# A helical minibinder for an ascorbate-specific PTS EIIA component

The surface covered by the binder is a patch of helices and loops on the ascorbate-specific PTS system EIIA component from Selenomonadaceae. It mixes nonpolar side chains with histidines and charged residues. The binder has 65 residues, arranged as two helices joined by a loop.

Target sequence: MLGELLTKDTVRLNVKVKNWEEAIRMGGQLLVQEDAVEQSYVEAMVRAVKELGPYIVIAPGFAMPHARAEDGVKKIAMSLLTLESPVAFGNPDNDPVAMVICLAAVDHTTHIKAMRELAVFLNDADKMRQIKSTREVNDILALIQV

Starting binder: SRREEIRRIIRELIRELYSAWEELLRKVRRARGNADEETEEKIEELLEAIYDLDWEIFERMDLLR

In silico complex, binder last:
């Protein structure tokens, strides 16, 4: 699943952003460019953080923005950003964030599958170390394929 | 106003649900990889339930419209 969703078109490394909102919008626009979500989905992801706080910061240095399928998901999609300078989302336990993975899921089952695959991937300490240090998208894509 | 107060209460409840969800996720992730195979399978089932709970909680954003 991850190897099909994360491509040269949906992965951006060492991105400069001013704040968490810019990070979410940049990652979300990659999904719009894939024709996977409508612009309203990007707005919904930003709104969710404004309304609920940074619940999407689910591990140290890592955020997973997502919103409801009804907010504009057309198909399953994922984007991955690494940030040149980590930014605060306002989660005292997990800030600052250096990696942002935007997730669009069409339904409940797809959401669970994506979370499972992300969890396996994120728990691989060697892969995470390589992702944080590389400047080449192809390195990320090779790590995902295994 | 009463409407604004009710909306604020709903938002706070959703935020409290996510706070509990984050703690559950953290605890189950810490337990992972530290048990026998049979117990690890049960831990994976709990993780799936926790991921399912995330979906259910954020669906409640419709209450804030």
């Amino acid at each position: 699943m991850l190897g099909e969703l994360l491509t040269k078109d949906t992965v951006r490394l060492n991105v400069k952003v001013k704040n968490w909102e810019e990070a979410i919008r940049m990652g979300g626009q990659l999904l719009v460019q894939e024709d996977a979500v409508e612009q309203s989905y990007v707005e919904a992801m930003v709104r969710a953080v404004k309304e609920l706080g940074p619940y999407i910061v689910i591990a140290p240095g890592f955020a997973m923005p997502h919103a409801r399928a009804e907010d504009g998901v057309k198909k399953i999609a994922m984007s991955l950003l690494t940030l040149e300078s980590p930014v605060a989302f306002g989660n005292p336990d997990n800030d600052p964030v250096a990696m942002v993975i935007c997730l669009a899921a069409v339904d409940h089952t797809t959401h669970i599958k994506a979370m499972r695959e992300l969890a396996v991937f994120l728990n691989d300490a060697d892969k995470m170390r390589q992702i944080k240090s590389t400047r080449e998208v192809n390195d990320i894509l090779a790590l995902i394929q295994v | 106003s009463r409407r604004e107060e009710i909306r604020r209460i709903i938002r706070e409840l959703i935020r409290e649900l996510y706070s509990a969800w984050e703690e559950l996720l953290r605890k189950v992730r810490r337990a992972r990889g530290n048990a026998d195979e049979e117990t690890e399978e049960k831990i994976e089932e709990l993780l799936e339930a926790i991921y399912d709970l995330d979906w259910e909680i954020f669906e409640r954003m419709d209450l804030l419209r």

All structures here are computed, so every effect on binding is a prediction and not a measurement. Each mutant is compared with the parent sequence, the best design up to that point. Substitutions always refer to the binder.

## The binder's helices and connecting loop

R7Y/E59P replaces a charged residue in each helix. The starting binder has no reliable placement on the target, so neither old residue has assignable contacts. The mutant is a poorer predicted binder, and its placement is also uncertain. Proline lacks a backbone NH and may disturb the second helix, although its effect cannot be separated from that of the tyrosine.

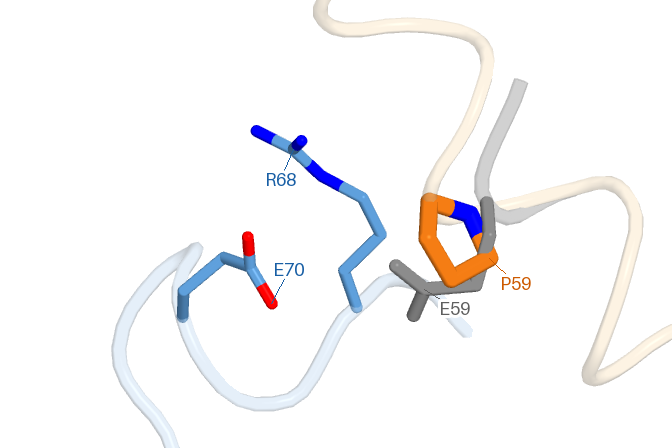
E59P near target R68 and E70, with the old side chain gray, the new one orange and target residues blue, as in all close-ups. The close-ups each come from a single predicted structure, whose polar contacts are dashed; the description keeps to bonds found in a majority of the models.

W55Y exchanges one aromatic side chain for a smaller one in the second helix. Predicted binding is about the same, and the binder still has no defined position. The parent sequence is retained.

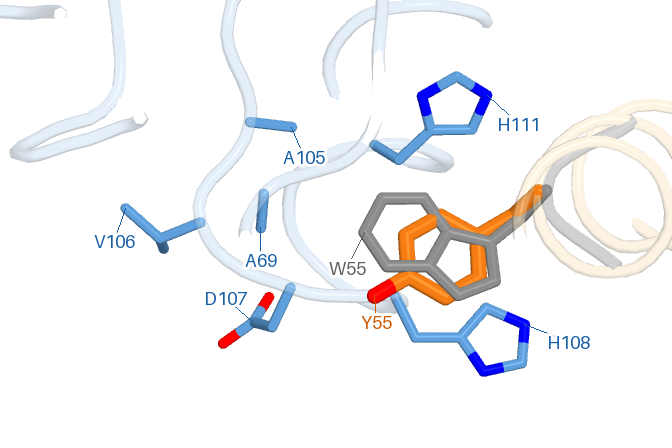
W55Y with target V106, D107, H108 and H111.

R11Y/E48Y puts a tyrosine in place of a charged residue in each helix. It comes out behind in the prediction. The added rings do not settle the binder on the target, and there are no dependable contacts to explain the decline.

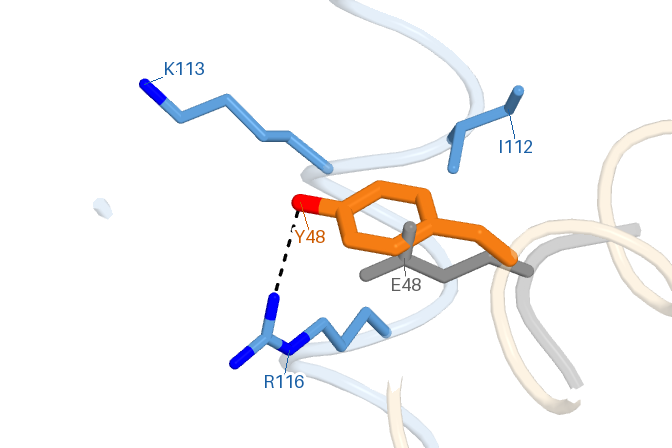
E48Y with target I112, K113 and R116.

R15Q/D62S turns a positive and a negative side chain into neutral polar ones. This mutant is a poorer predicted binder. Its interface remains unresolved, so the loss cannot be traced to either charge.

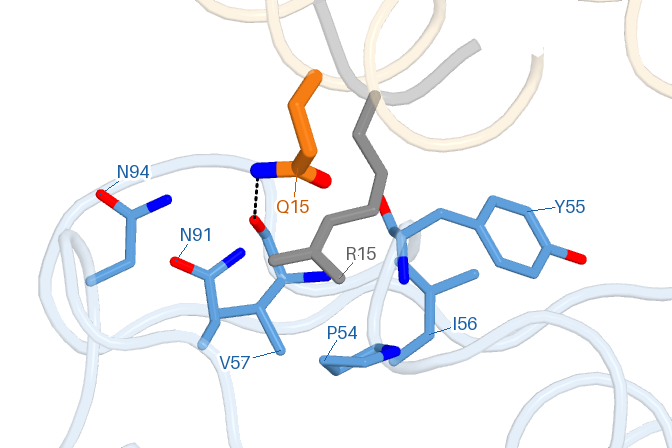
R15Q with target P54, Y55, V57 and N91, the old binder superimposed on the new pose.

D52A/I57L introduces two residues that generally favor helices, both in the second helix. The prediction is essentially unchanged. Any gain in helix stability does not translate into a defined complex.

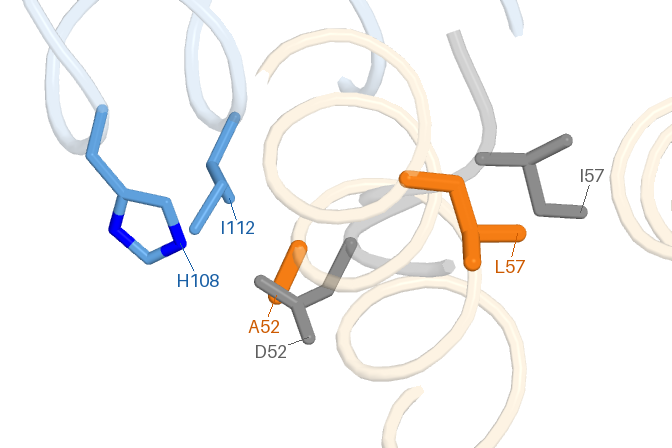
D52A/I57L with target H108 and I112.

R11K/D52S keeps the positive charge at binder position 11 and removes the negative charge at 52. It comes out level with the parent sequence in the prediction, again with uncertain placement.

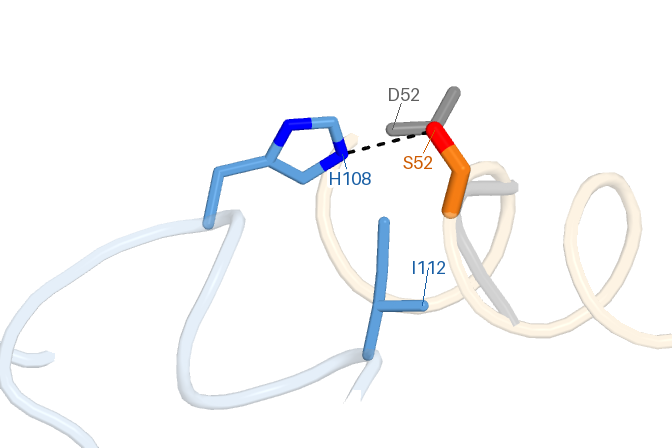
D52S with target H108 and I112.

R32M substitutes a flexible nonpolar side chain for an arginine in the binder's connecting loop. Predicted binding stays much as it is, and no convincing interface appears.

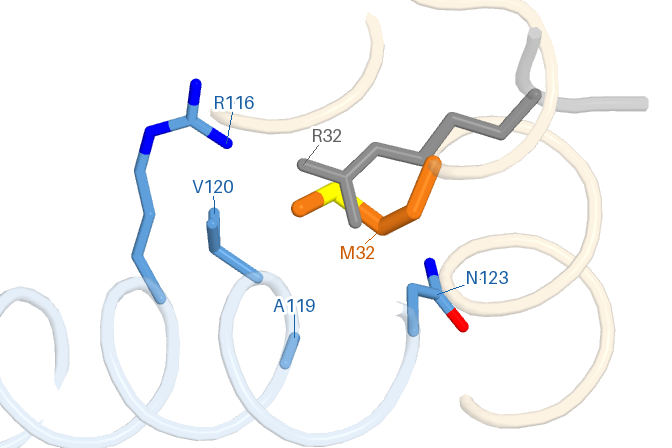
R32M with target R116, A119, V120 and N123.

E56L/L64K removes a charge at one point in the second helix and adds one near its end. The pair comes out behind in the prediction. With the binder still unplaced, the cause is unclear.

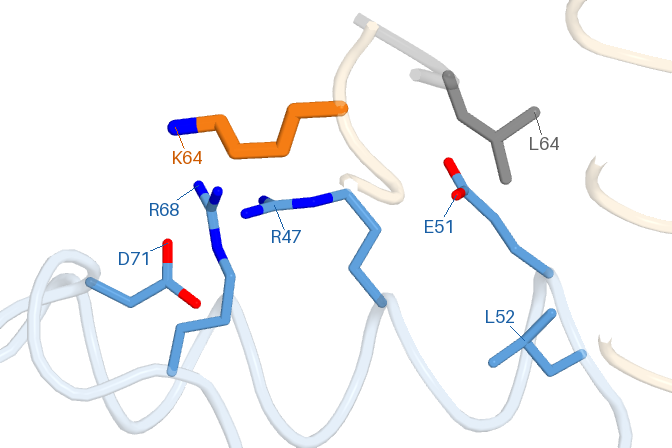
L64K with target R47, E51, L52 and R68.

I14L/E48W combines a conservative change in the first helix with a bulky ring in the second. The result is a poorer predicted binder with no settled orientation. Both mutants with an aromatic residue at binder position 48 fare worse, but each carries a second substitution.

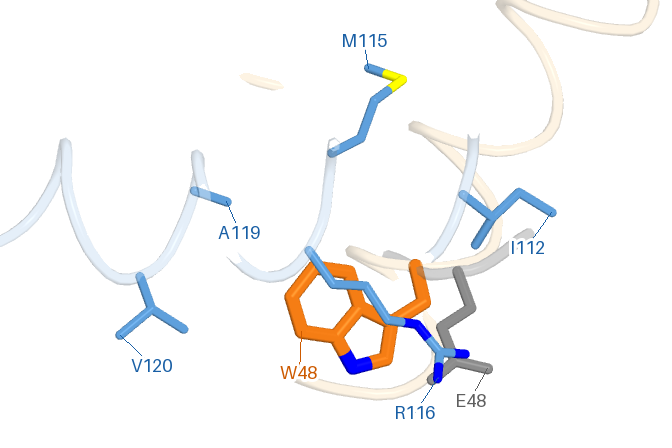
E48W with target I112, M115, R116 and A119.

R7N/R11Y removes two arginines a turn apart in the first helix. This mutant also comes out behind in the prediction and lacks a dependable interface. Each position has featured in an earlier decline, though neither is tested alone. The starting binder remains the parent sequence.

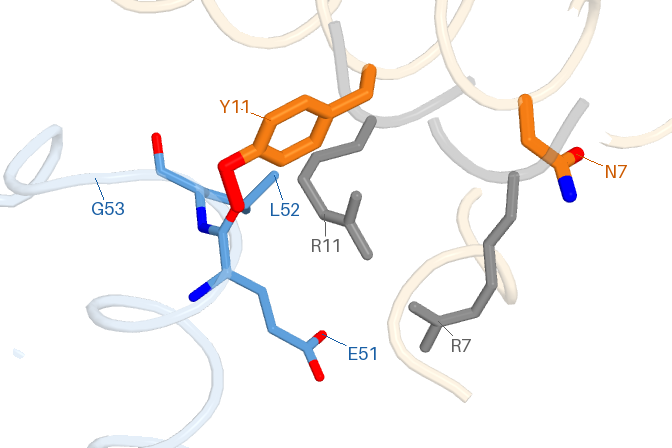
R7N/R11Y with target E51, L52 and G53.

## The end of the second helix

M61Q replaces a methionine, which has no assignable contacts, with a polar side chain of similar length. The mutant is a far better predicted binder and becomes the parent sequence. The complex now has a well-defined arrangement, in which binder Q61 hydrogen bonds to target E51 and rests against both E51 and L52. Glutamine can donate a hydrogen bond to a carboxylate, which methionine cannot, while its methylene groups can still lie against leucine. That combination plausibly helps fix the binder's position.

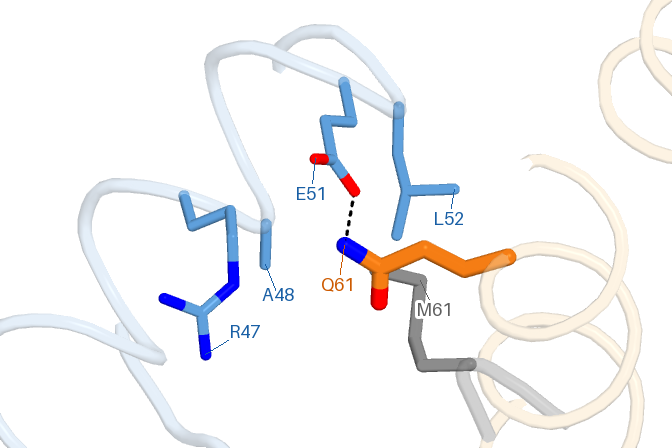
M61Q with target R47, A48, E51 and L52.

## The target helix from I112 to N123

W21D/L47F alters two nonpolar binder residues. In the parent sequence, W21 lies against target I58 and M115, and L47 meets target I112, M115 and R116. The mutant comes out far behind in the prediction, and the binder loses its defined position. Aspartate probably leaves a gap and puts a charge on a hydrophobic surface, while phenylalanine may crowd the space that leucine fills. Either or both could be responsible.

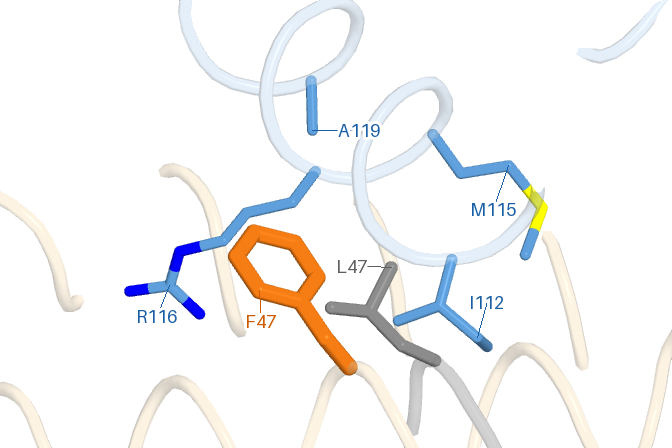
L47F with target I112, M115, R116 and A119, the mutant superimposed on the parent's pose.

R29L shortens and neutralizes a side chain in the first helix that contacts target N123. It is a much poorer predicted binder, with no reliable placement. A long polar residue may suit this spot better than leucine does, but the contact with N123 hardly explains so large an effect. M61Q remains the parent sequence.

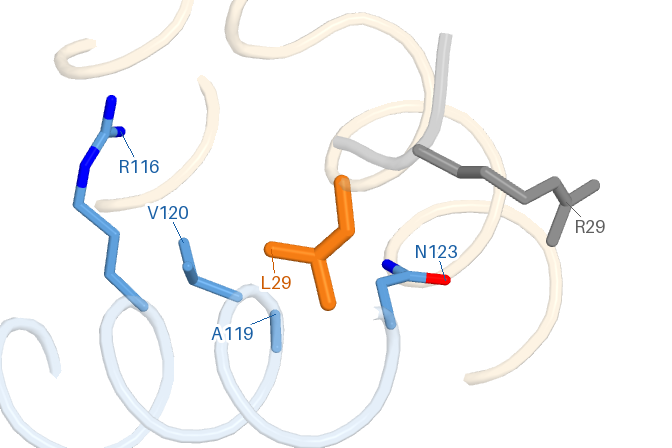
R29L with target R116, A119, V120 and N123, the mutant superimposed on the parent's pose.

## The target loops around Y55 and H66

I14V/Y18W shrinks one side chain and enlarges another a turn away. Binder I14 touches target L52 and Y55. Binder Y18 lies against target Y55 and hydrogen bonds to target N91 and the backbone of P54. The mutant is a better predicted binder, and both substitutions join M61Q in the parent sequence.

Binder V14 keeps the contact with target Y55 but no longer reaches L52. Binder W18 gives up the hydrogen bond to N91, packs against target P54, Y55 and N91, and is within hydrogen-bonding reach of the backbone at P54, Y55 and V57. Elsewhere, binder F58 gains a contact with target A48. The broader indole ring may fit the loop more fully, with valine making room, but neither substitution can be credited alone.

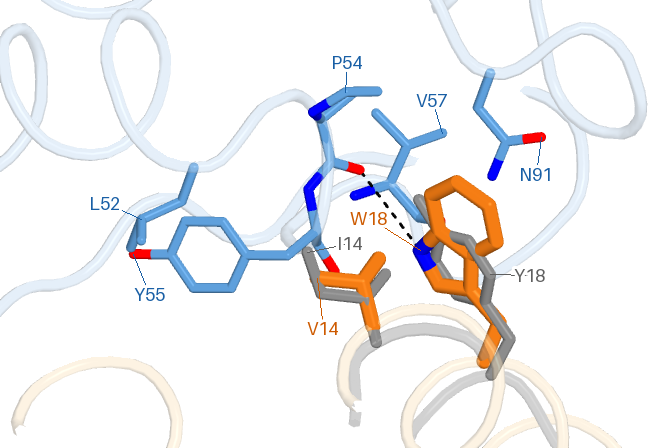
I14V/Y18W with target L52, P54, Y55, V57 and N91.

D54Y replaces a binder aspartate that sits against target H66 and hydrogen bonds to it. The prediction puts this mutant far behind, and the interface is no longer defined. A short carboxylate is a natural partner for a histidine NH. Tyrosine probably both breaks that pairing and adds more bulk than the site accepts, so D54 is kept.

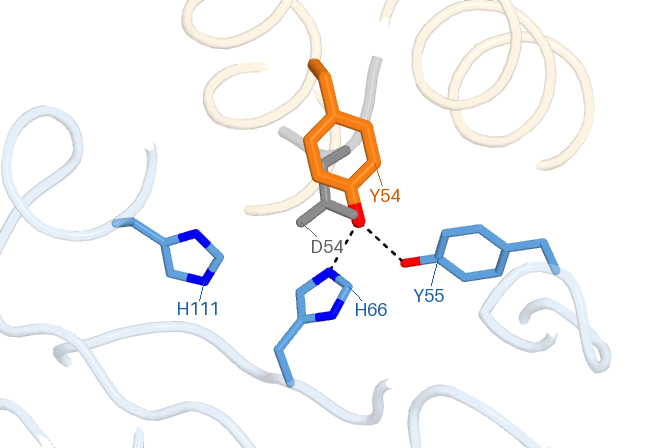
D54Y with target Y55, H66 and H111.

## The two ends of the interface

R65H changes the binder's last residue, whose positive charge lies close to that of target R47. Predicted binding is about the same. The histidine removes the like-charge pairing and hydrogen bonds to target E51. A chain end is often mobile and exposed to water, which may explain why an apparently favorable exchange counts for so little. It is not carried forward.

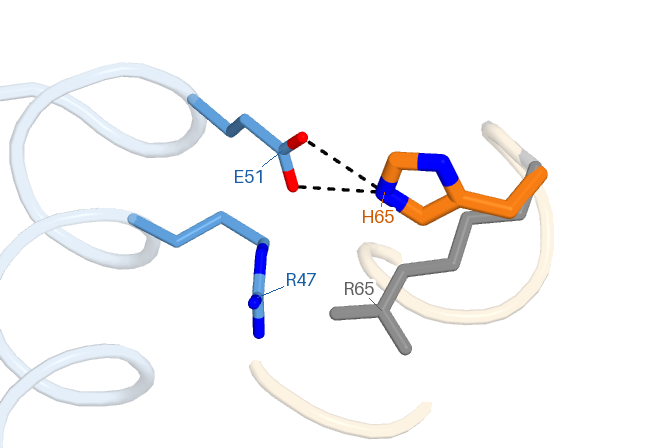
R65H with target R47 and E51.

L25F enlarges a binder residue that packs against target A119 and L122 and has a backbone hydrogen bond with target N123. The mutant comes out even with the parent sequence in the prediction and is not adopted. The ring touches target I58, A59, A119, L122 and N123, but the backbone hydrogen bond disappears. Binder R29 also loses target N123, and binder F58 loses target A48. Wider local packing seems to be offset by these losses.

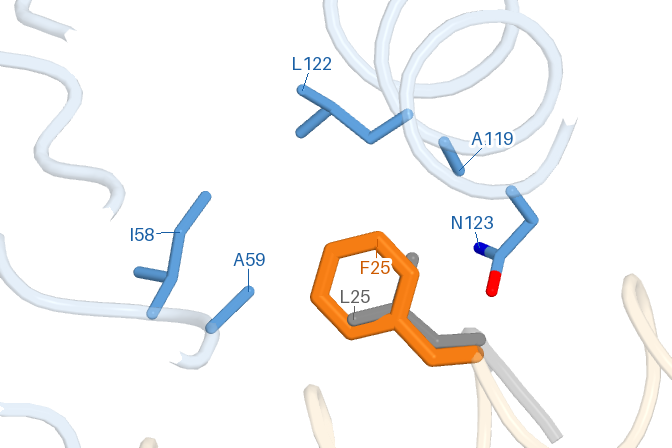
L25F with target I58, A59, A119, L122 and N123.

## The complete interface

The best design is I14V/Y18W/M61Q. It is a far better predicted binder than the starting sequence, and its interface is modeled with confidence.

Final binder: SRREEIRRIIRELVRELWSAWEELLRKVRRARGNADEETEEKIEELLEAIYDLDWEIFERQDLLR

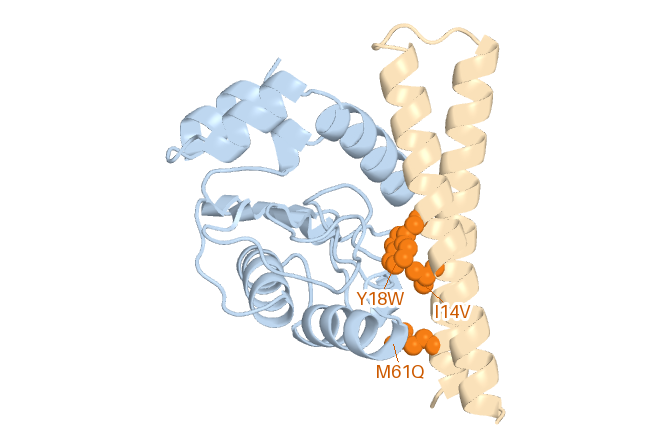
The final complex, with the target pale blue, the binder pale orange and side chains that differ from the start as orange spheres.

The predictions favor a nonpolar center with specific polar partners around it. Binder W21, L24, L25, V28, L47 and I50 cover target I58 and the helical face from I112 to L122, while binder Y51 meets target H108, H111 and I112. Binder I10, V14, L17, I57 and F58 gather around target L52 and Y55. Tryptophan at binder position 18, paired with valine at 14, is favored along the target's Y55 loop.

Among polar residues, single substitutions give the clearest support to glutamine at binder position 61 beside target E51, aspartate at 54 beside target H66, and arginine at 29. The model also places binder E40 and E44 in salt bridges with target R116, binder D62 in one with target R68, and binder E48 in a hydrogen bond with target H108. The separate contributions of these pairs are untested.

The predictions argue against tyrosine at binder position 54, leucine at 29, a return to methionine at 61, and the W21D/L47F combination. Extra bulk at 25 and relief of the like charge at 65 bring no predicted gain, so a new contact is best judged by its effect on the whole interface.